Student: One glutamate stands out at this site, the only acid among many hydrophobic and several basic residues. Whose is it?

Tutor: It belongs to the target, a 3-hydroxyacyl-[acyl-carrier-protein] dehydratase from Eubacteriales.

Student: So the target sequence is: MVPAEDVLTLLPHRAPMLMVDRVLELREDGCTALKNISHSEPCFQGHFPGNPIFPGVLIIEALAQTCALWLNRDGSGMLPIFAGIASASFRRKVQPGDRLTLSARFVSERKGFYTFRTEAAVEGQCACQAELVVCYKDA

And the starting 64-residue minibinder is: SNYDLELEYATIALPAYDPGLGYWFVLLEAVDKDGNNRHIKFMYDPKEKKWYLLFAAKVKYDDN

Computed backbone of the complex, before any changes:
Amino acid sequence: MVPAEDVLTLLPHRAPMLMVDRVLELREDGCTALKNISHSEPCFQGHFPGNPIFPGVLIIEALAQTCALWLNRDGSGMLPIFAGIASASFRRKVQPGDRLTLSARFVSERKGFYTFRTEAAVEGQCACQAELVVCYKDA
Amino acid sequence: SNYDLELEYATIALPAYDPGLGYWFVLLEAVDKDGNNRHIKFMYDPKEKKWYLLFAAKVKYDDN
Repeated sequence: MVPAEDVLTLLPHRAPMLMVDRVLELREDGCTALKNISHSEPCFQGHFPGNPIFPGVLIIEALAQTCALWLNRDGSGMLPIFAGIASASFRRKVQPGDRLTLSARFVSERKGFYTFRTEAAVEGQCACQAELVVCYKDA
Repeated sequence: SNYDLELEYATIALPAYDPGLGYWFVLLEAVDKDGNNRHIKFMYDPKEKKWYLLFAAKVKYDDN
């Protein structure tokens, strides 16, 4: 069993770019993580005044960081770079008070480019599904 | 990257320095001239003193 609670050990990201609050599970084929959405998120100052909606691009960043948790699971020390979105669909708004469950499942790798199927959900309701590409190799 | 975009509207979601990575990032939600929703990510390379476009992907939103 992999300890589920040390995000700072597994990710190089730091505030304010760090988008994962807790690792819930590391599996051989993927990772599940958690982000709480607070009224205090800086993005709500501008997105949107009086109508806080967590930006879809930040949901995607959180999912990419979940992929990076899995990639760094063995402490290799390489820097994961979010390289692309093959597809993304957004199915509901995410707002303050929501708890995002972030899921990433490894699909394939070619020449240091890793493809993942990902999903962000609030209380079991899908908010985002995406296929993401992360570059994880020596330059 | 080789994205050739004309944008009609853009909202910056997270312009931030990441001290763990040592880079500035800009994340944008935008609409291109054809009406497609785009998520865009730039990274600043301090060695080359340049901004690089990492991606500008089309995305879909469902009504809810």

Tutor: Yes, and that glutamate, target Glu61, forms a salt bridge with binder Lys41. All structures and binding effects here are computed from modelled interfaces, not measured.

Student: On the binder, Arg38 has no steady contact, while loop residue Lys60 pairs its backbone with target Ala88 and Phe90. Is binding lost with Arg38Tyr/Lys60Glu?

Tutor: No, it's predicted to improve, making this the current lead. Tyr38 stays clear of the target, and Glu60 keeps the backbone hydrogen bonds. Shedding positive charge may suit the target's basic residues, but neither edit is tested alone.

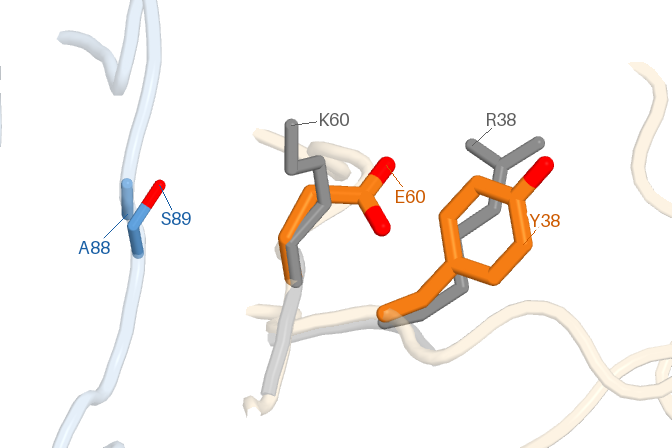
Lys60Glu and Arg38Tyr with target Ala88 and Ser89; old side chains are gray, new ones orange and target residues blue. Each close-up shows one of several predicted models, with close polar atoms joined by dashes; the text goes by what most predictions agree on, which may be fewer bonds.

Student: Binder Phe25 rests on target Met17, and Val59 on target Ala88 and Phe90. What's the verdict on Phe25Tyr/Val59Thr?

Tutor: Unfavourable, with much weaker predicted binding and no reliable placement on the target. Both edits put a hydroxyl into a greasy contact, which could be costly at either position.

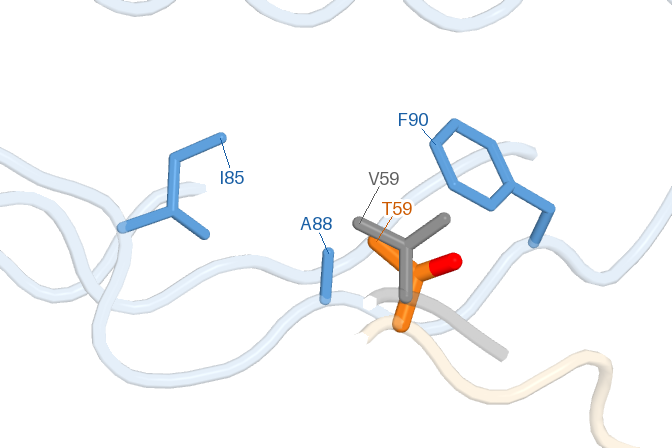
Val59Thr with target Ile85, Ala88 and Phe90.

Student: Tyr61, in the binder's last loop, lies against target Phe90. Does the Tyr61His mutant bind less well than the current lead?

Tutor: Yes, far less well in the prediction, and its binding mode becomes uncertain. A smaller, more polar ring probably covers Phe90 poorly.

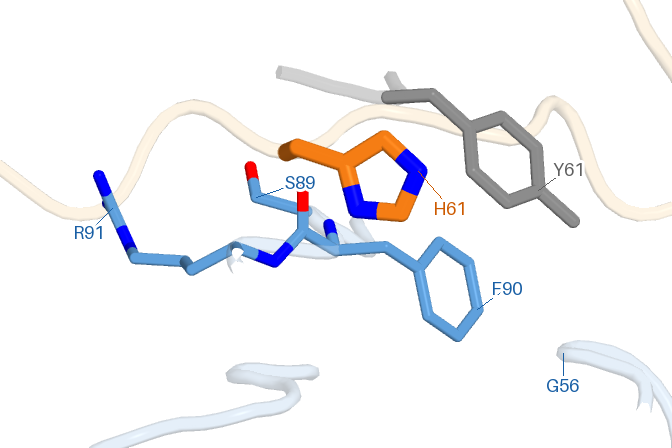
Tyr61His, laid onto the earlier design's pose, with target Gly56, Ser89, Phe90 and Arg91.

Student: Binder Asp18 touches target His13 and Met17 and hydrogen-bonds to the backbone of target Arg14. With Asp18Ile, is binding tightened or loosened?

Tutor: Loosened, by the look of the model. Ile18 touches target Pro12, His13 and Met17, but cannot make that hydrogen bond. Hydrophobic contact seems a poor substitute for the carboxylate.

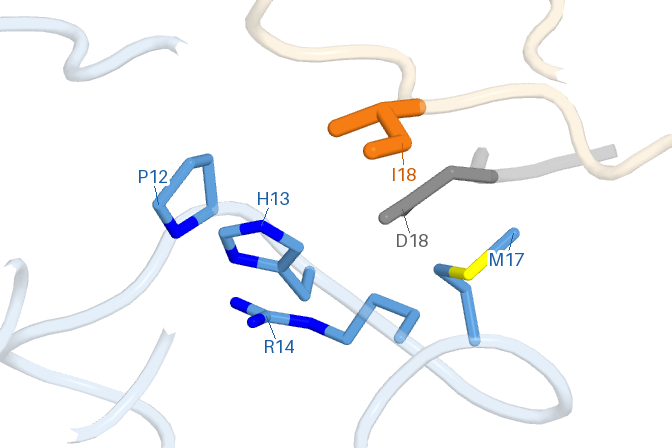
Asp18Ile with target Pro12, His13, Arg14 and Met17.

Student: Leu28, on the binder's second strand, only grazes target Val57. With Leu28Ile, would the complex be more or less stable?

Tutor: More stable, as predicted, so it joins the current lead. Ile28 is just as peripheral, but neighbouring Leu27 now reaches target Met17 and Leu58. Isoleucine favours strands and may help position that neighbour.

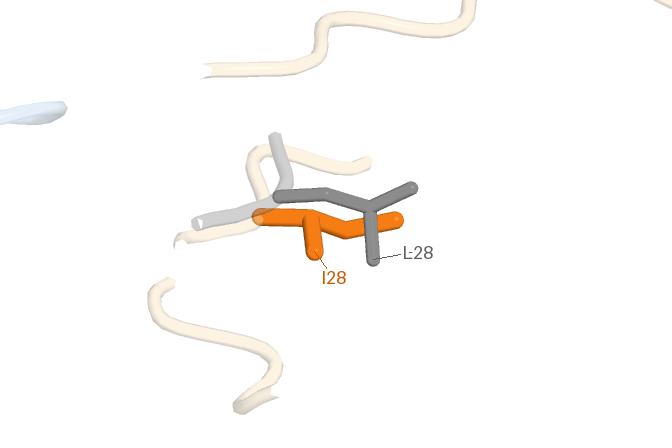
Leu28Ile, with no target residue close enough to draw.

Student: Binder Ala13 touches target Pro55. Glu29 hydrogen-bonds to target His47 and the backbone of Gly56 and Val57, while binder His39 contacts target Gly56, Val57 and Phe90. Is binding lost with Ala13Met/Glu29Leu/His39Trp?

Tutor: Yes, predicted binding declines sharply, leaving no trustworthy pose. Leucine cannot supply Glu29's hydrogen bonds, and the two bulkier residues may crowd the interface. Any of these could be responsible.

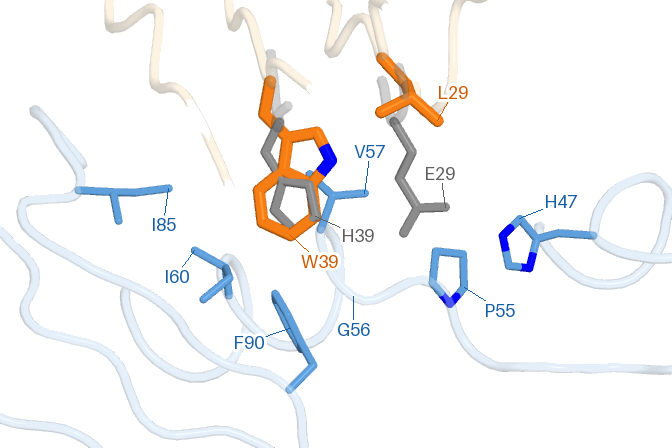
His39Trp and Glu29Leu with target residues including His47, Gly56, Val57 and Phe90.

Student: Asp18 holds the target's Arg14 loop, and binder Leu27 sits on target Met17, Val57 and Leu58. What's the verdict on Asp18Pro/Leu27Tyr?

Tutor: Strongly unfavourable for predicted binding, with no convincing docked structure. Proline removes the carboxylate, and tyrosine may be too large for Leu27's niche.

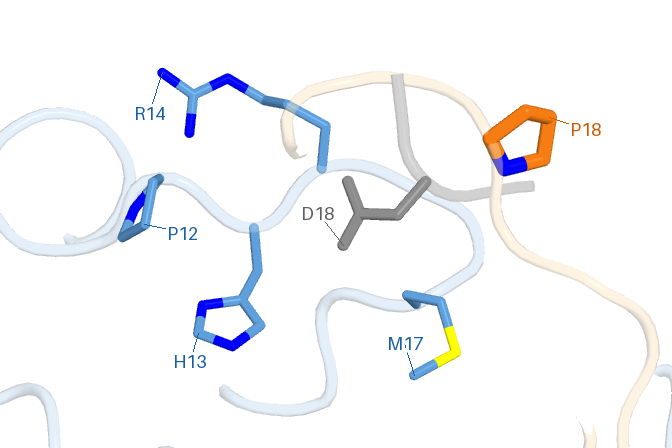
Asp18Pro, laid onto the earlier design's pose, with target Pro12, His13, Arg14 and Met17.

Student: Binder Pro19 leans on target Arg14, and Val59 on target Ala88 and Phe90. Does Pro19Ile/Val59Leu bind less well?

Tutor: Yes, it's expected to bind far less well, and its position is unresolved. Both residues remain hydrophobic, so shape may matter: proline restrains its loop, and valine is more compact than leucine.

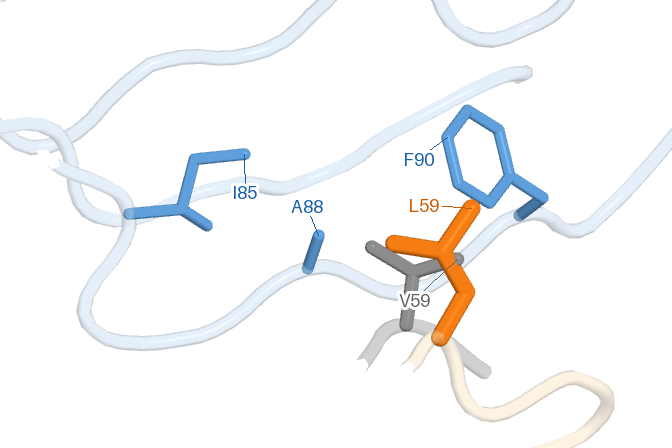
Val59Leu with target Ile85, Ala88 and Phe90.

Student: Binder Ile28 skims target Val57, Glu60 pairs with the target backbone, and Tyr61 covers target Phe90. Does Ile28Val/Glu60Arg/Tyr61Phe tighten or loosen binding?

Tutor: It loosens it, going by the prediction. The old contacts survive, and Arg60 adds one with target Ser89, so contacts don't explain the decline. Restoring positive charge near target Arg91 is one possibility among the three edits.

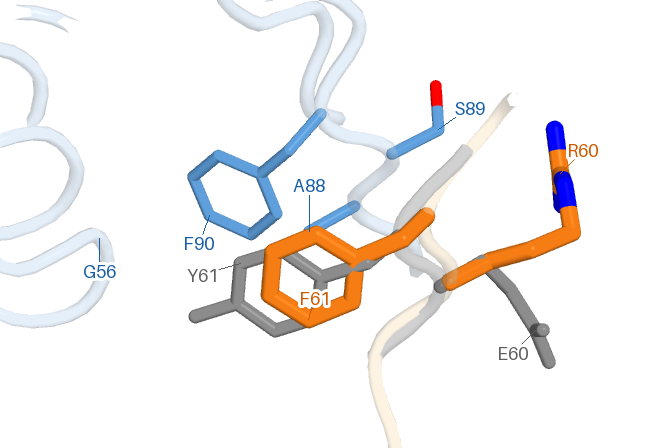
Glu60Arg and Tyr61Phe with target Gly56, Ala88, Ser89 and Phe90.

Student: Binder Glu29 bonds to target His47, Gly56 and Val57, and Phe55 lies along target Phe82, Gly84 and Ile85. Would Glu29Thr/Phe55Tyr make the complex more or less stable?

Tutor: Much less stable, as modelled. Thr29 merely touches Val57, with the hydrogen bonds gone, and Tyr55 shifts to target Ala83 and Ile85. Threonine is probably too short to replace glutamate, though the new hydroxyl on Tyr55 could also hurt.

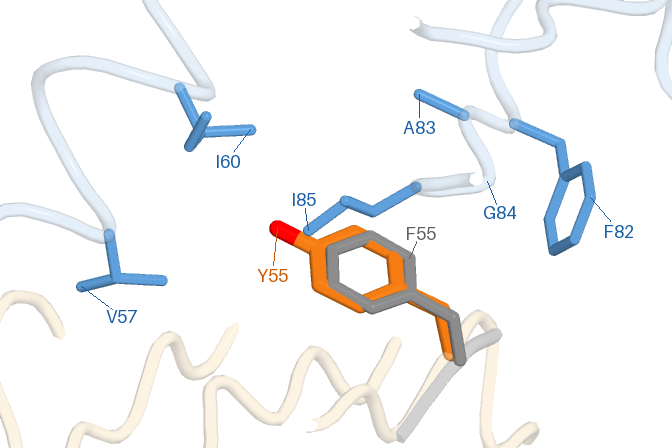
Phe55Tyr with target residues including Phe82, Ala83, Gly84 and Ile85.

Student: Binder Asp18 grips the target's Arg14 loop, Leu27 meets target Met17, Val57 and Leu58, and Leu54 brushes target Phe82 and Ala83. Is binding lost with Asp18Asn/Leu27Ser/Leu54Met?

Tutor: Yes, computed binding falls steeply, and no dependable pose emerges. Asparagine drops the charge and serine gives up hydrophobic bulk. Both are plausible causes, and methionine's part is unknown.

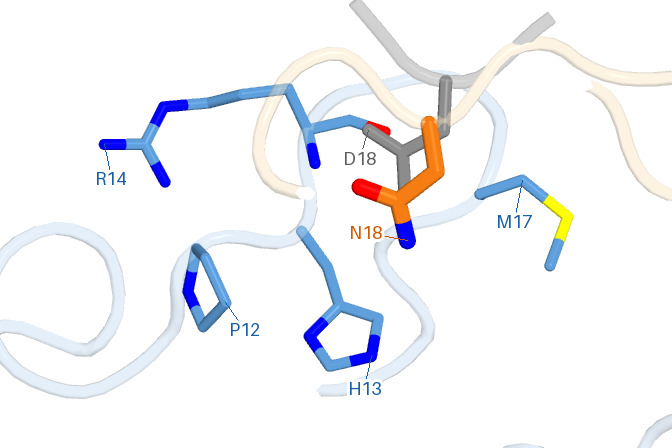
Asp18Asn, laid onto the earlier design's pose, with target Pro12, His13, Arg14 and Met17.

Student: Leu14, on the binder's first strand, contacts target Leu58. What's the verdict on Leu14Ser?

Tutor: Unfavourable, with weaker predicted binding. Ser14 hardly reaches Leu58, and binder Leu27 also loses target Met17 and Leu58. The two binder leucines appear to support one hydrophobic cluster.

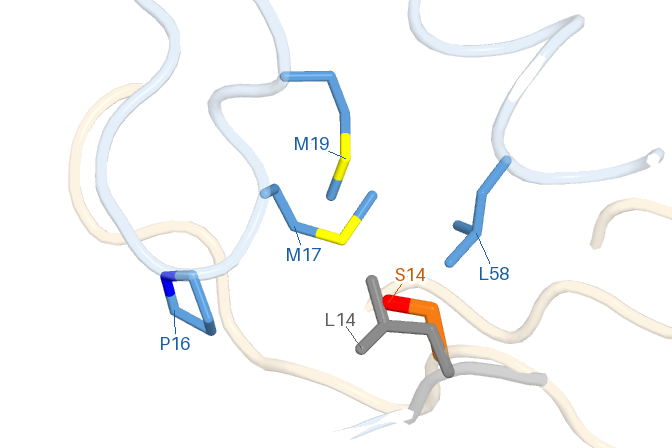
Leu14Ser with target Pro16, Met17, Met19 and Leu58.

Student: On the binder's fourth strand, Phe55 spans target Phe82, Gly84 and Ile85, and Ala57 also touches Ile85. Does Phe55Pro/Ala57Pro bind less well?

Tutor: Yes, far less well by prediction, with no credible arrangement on the target. Prolines lack the backbone NH that strand pairing needs, so they probably distort this strand, besides removing an aromatic contact.

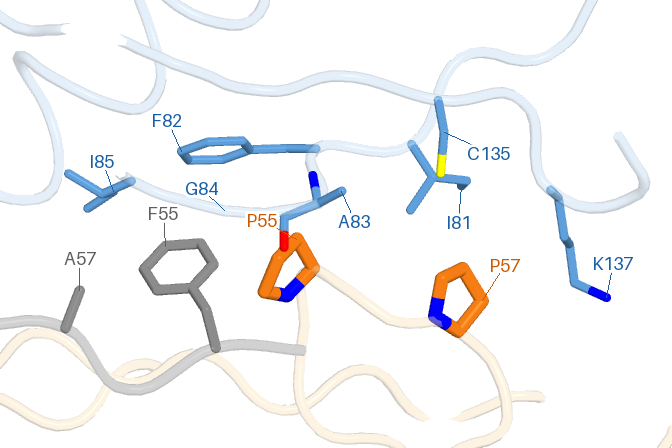
Phe55Pro and Ala57Pro, laid onto the earlier design's pose, with target residues including Phe82, Gly84 and Ile85.

Student: Binder Asp18 bonds to target Arg14, and His39 nestles against target Gly56, Val57 and Phe90. With Asp18Pro/His39Leu, is binding tightened or loosened?

Tutor: Greatly loosened, the model suggests. Leu39 reaches target Val57, Ile60, Ile85 and Phe90, but Pro18 makes no lasting contact. Losing the aspartate may outweigh that packing, although leucine isn't tested separately.

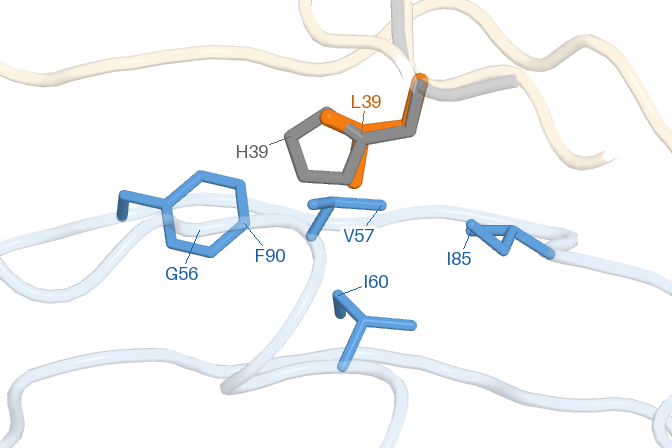
His39Leu with target Gly56, Val57, Ile60, Ile85 and Phe90.

Student: Binder Pro15, Val26 and Phe42 sit in strands without steady target contacts. Would Pro15Phe/Val26Ala/Phe42Leu make the complex more or less stable?

Tutor: More stable in the prediction, and all three enter the current lead. They still make no steady contact, but binder Asp18 gains a hydrogen bond to target His13. Perhaps removing a strand proline or repacking the binder aligns it better, though no single edit can take credit.

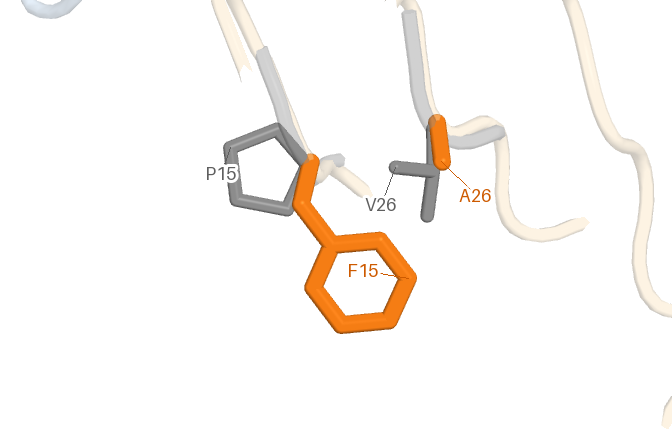
Pro15Phe and Val26Ala, with no target residue close enough to draw.

Student: Binder Asp18 now bonds to both His13 and Arg14 of the target, and Tyr61 still covers target Phe90. Is binding lost with Asp18Ser/Tyr61Phe?

Tutor: Yes, predicted binding drops a long way. Phe61 keeps its contact, while Ser18 loses both hydrogen bonds and scarcely touches the loop. That points toward position 18, but the earlier Tyr61Phe mutant also fares worse, so the missing hydroxyl may contribute.

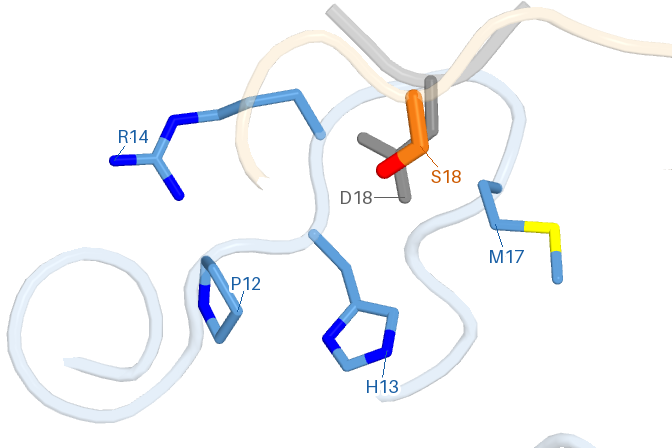
Asp18Ser with target Pro12, His13, Arg14 and Met17.

Student: Binder Val59 touches target Ala88 and Phe90, and Tyr61 shares Phe90. Asp62 pairs with Phe90's backbone and forms a salt bridge with target Arg91. What's the verdict on Val59His/Tyr61Arg/Asp62Pro?

Tutor: Very unfavourable, with far weaker computed binding. His59 retains only Phe90, Arg61 and Pro62 disengage, and binder Glu60 loses its backbone bond to Phe90. The segment seems to peel away from the target's strand.

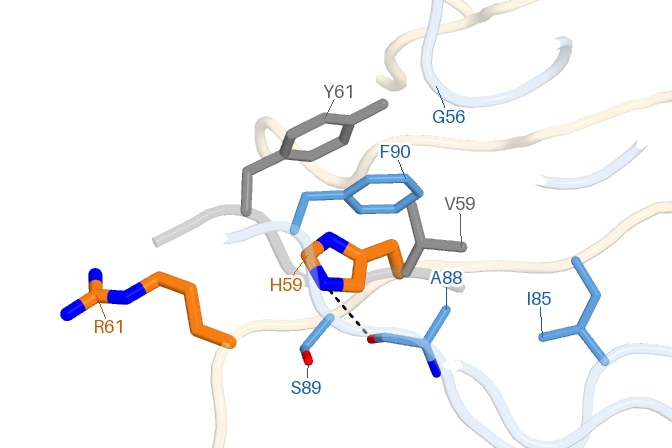
Val59His and Tyr61Arg with target residues including Ala88, Ser89 and Phe90.

Student: Which design comes out best?

Tutor: The one carrying Pro15Phe/Val26Ala/Leu28Ile/Arg38Tyr/Phe42Leu/Lys60Glu, with a confidently modelled interface and far better predicted binding than the start. Its sequence is: SNYDLELEYATIALFAYDPGLGYWFALIEAVDKDGNNYHIKLMYDPKEKKWYLLFAAKVEYDDN

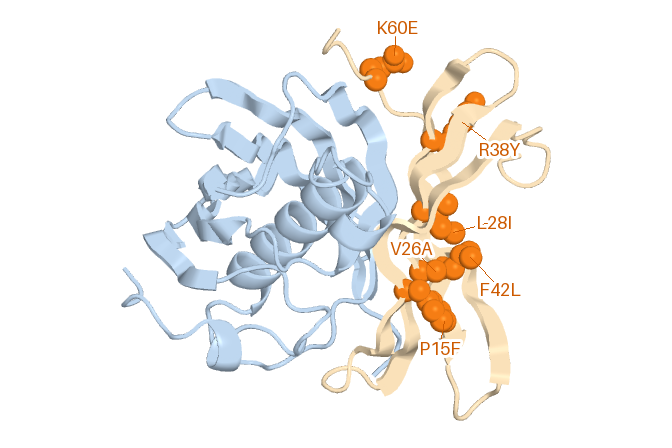
The final complex, with the target pale blue, the binder pale orange and side chains that differ from the start as orange spheres.

Student: So what does this target want from a binder?

Tutor: The predictions favour keeping three binder acids: Asp18 for target His13 and the Arg14 backbone, Glu29 for target His47 and the Gly56 and Val57 backbone, and Asp62 for target Arg91. Binder Lys41 supplies the opposite charge for target Glu61.

They also favour hydrophobic cover. Binder Leu14, Phe25 and Leu27 serve the target patch of Met17, Val57 and Leu58, and Phe55 lies along target Phe82 to Ile85. Compact Val59, aromatic Tyr61 and His39 surround target Phe90, while Glu60 pairs backbone to backbone.

The predictions disfavour replacing those acids, adding strand prolines, and making the hydrophobic contacts more polar or bulkier. Only positions 14, 18 and 61 show a loss from a single edit, so the rest is less certain. The predicted gains come from changing side chains that make little or no target contact, while leaving the anchors intact.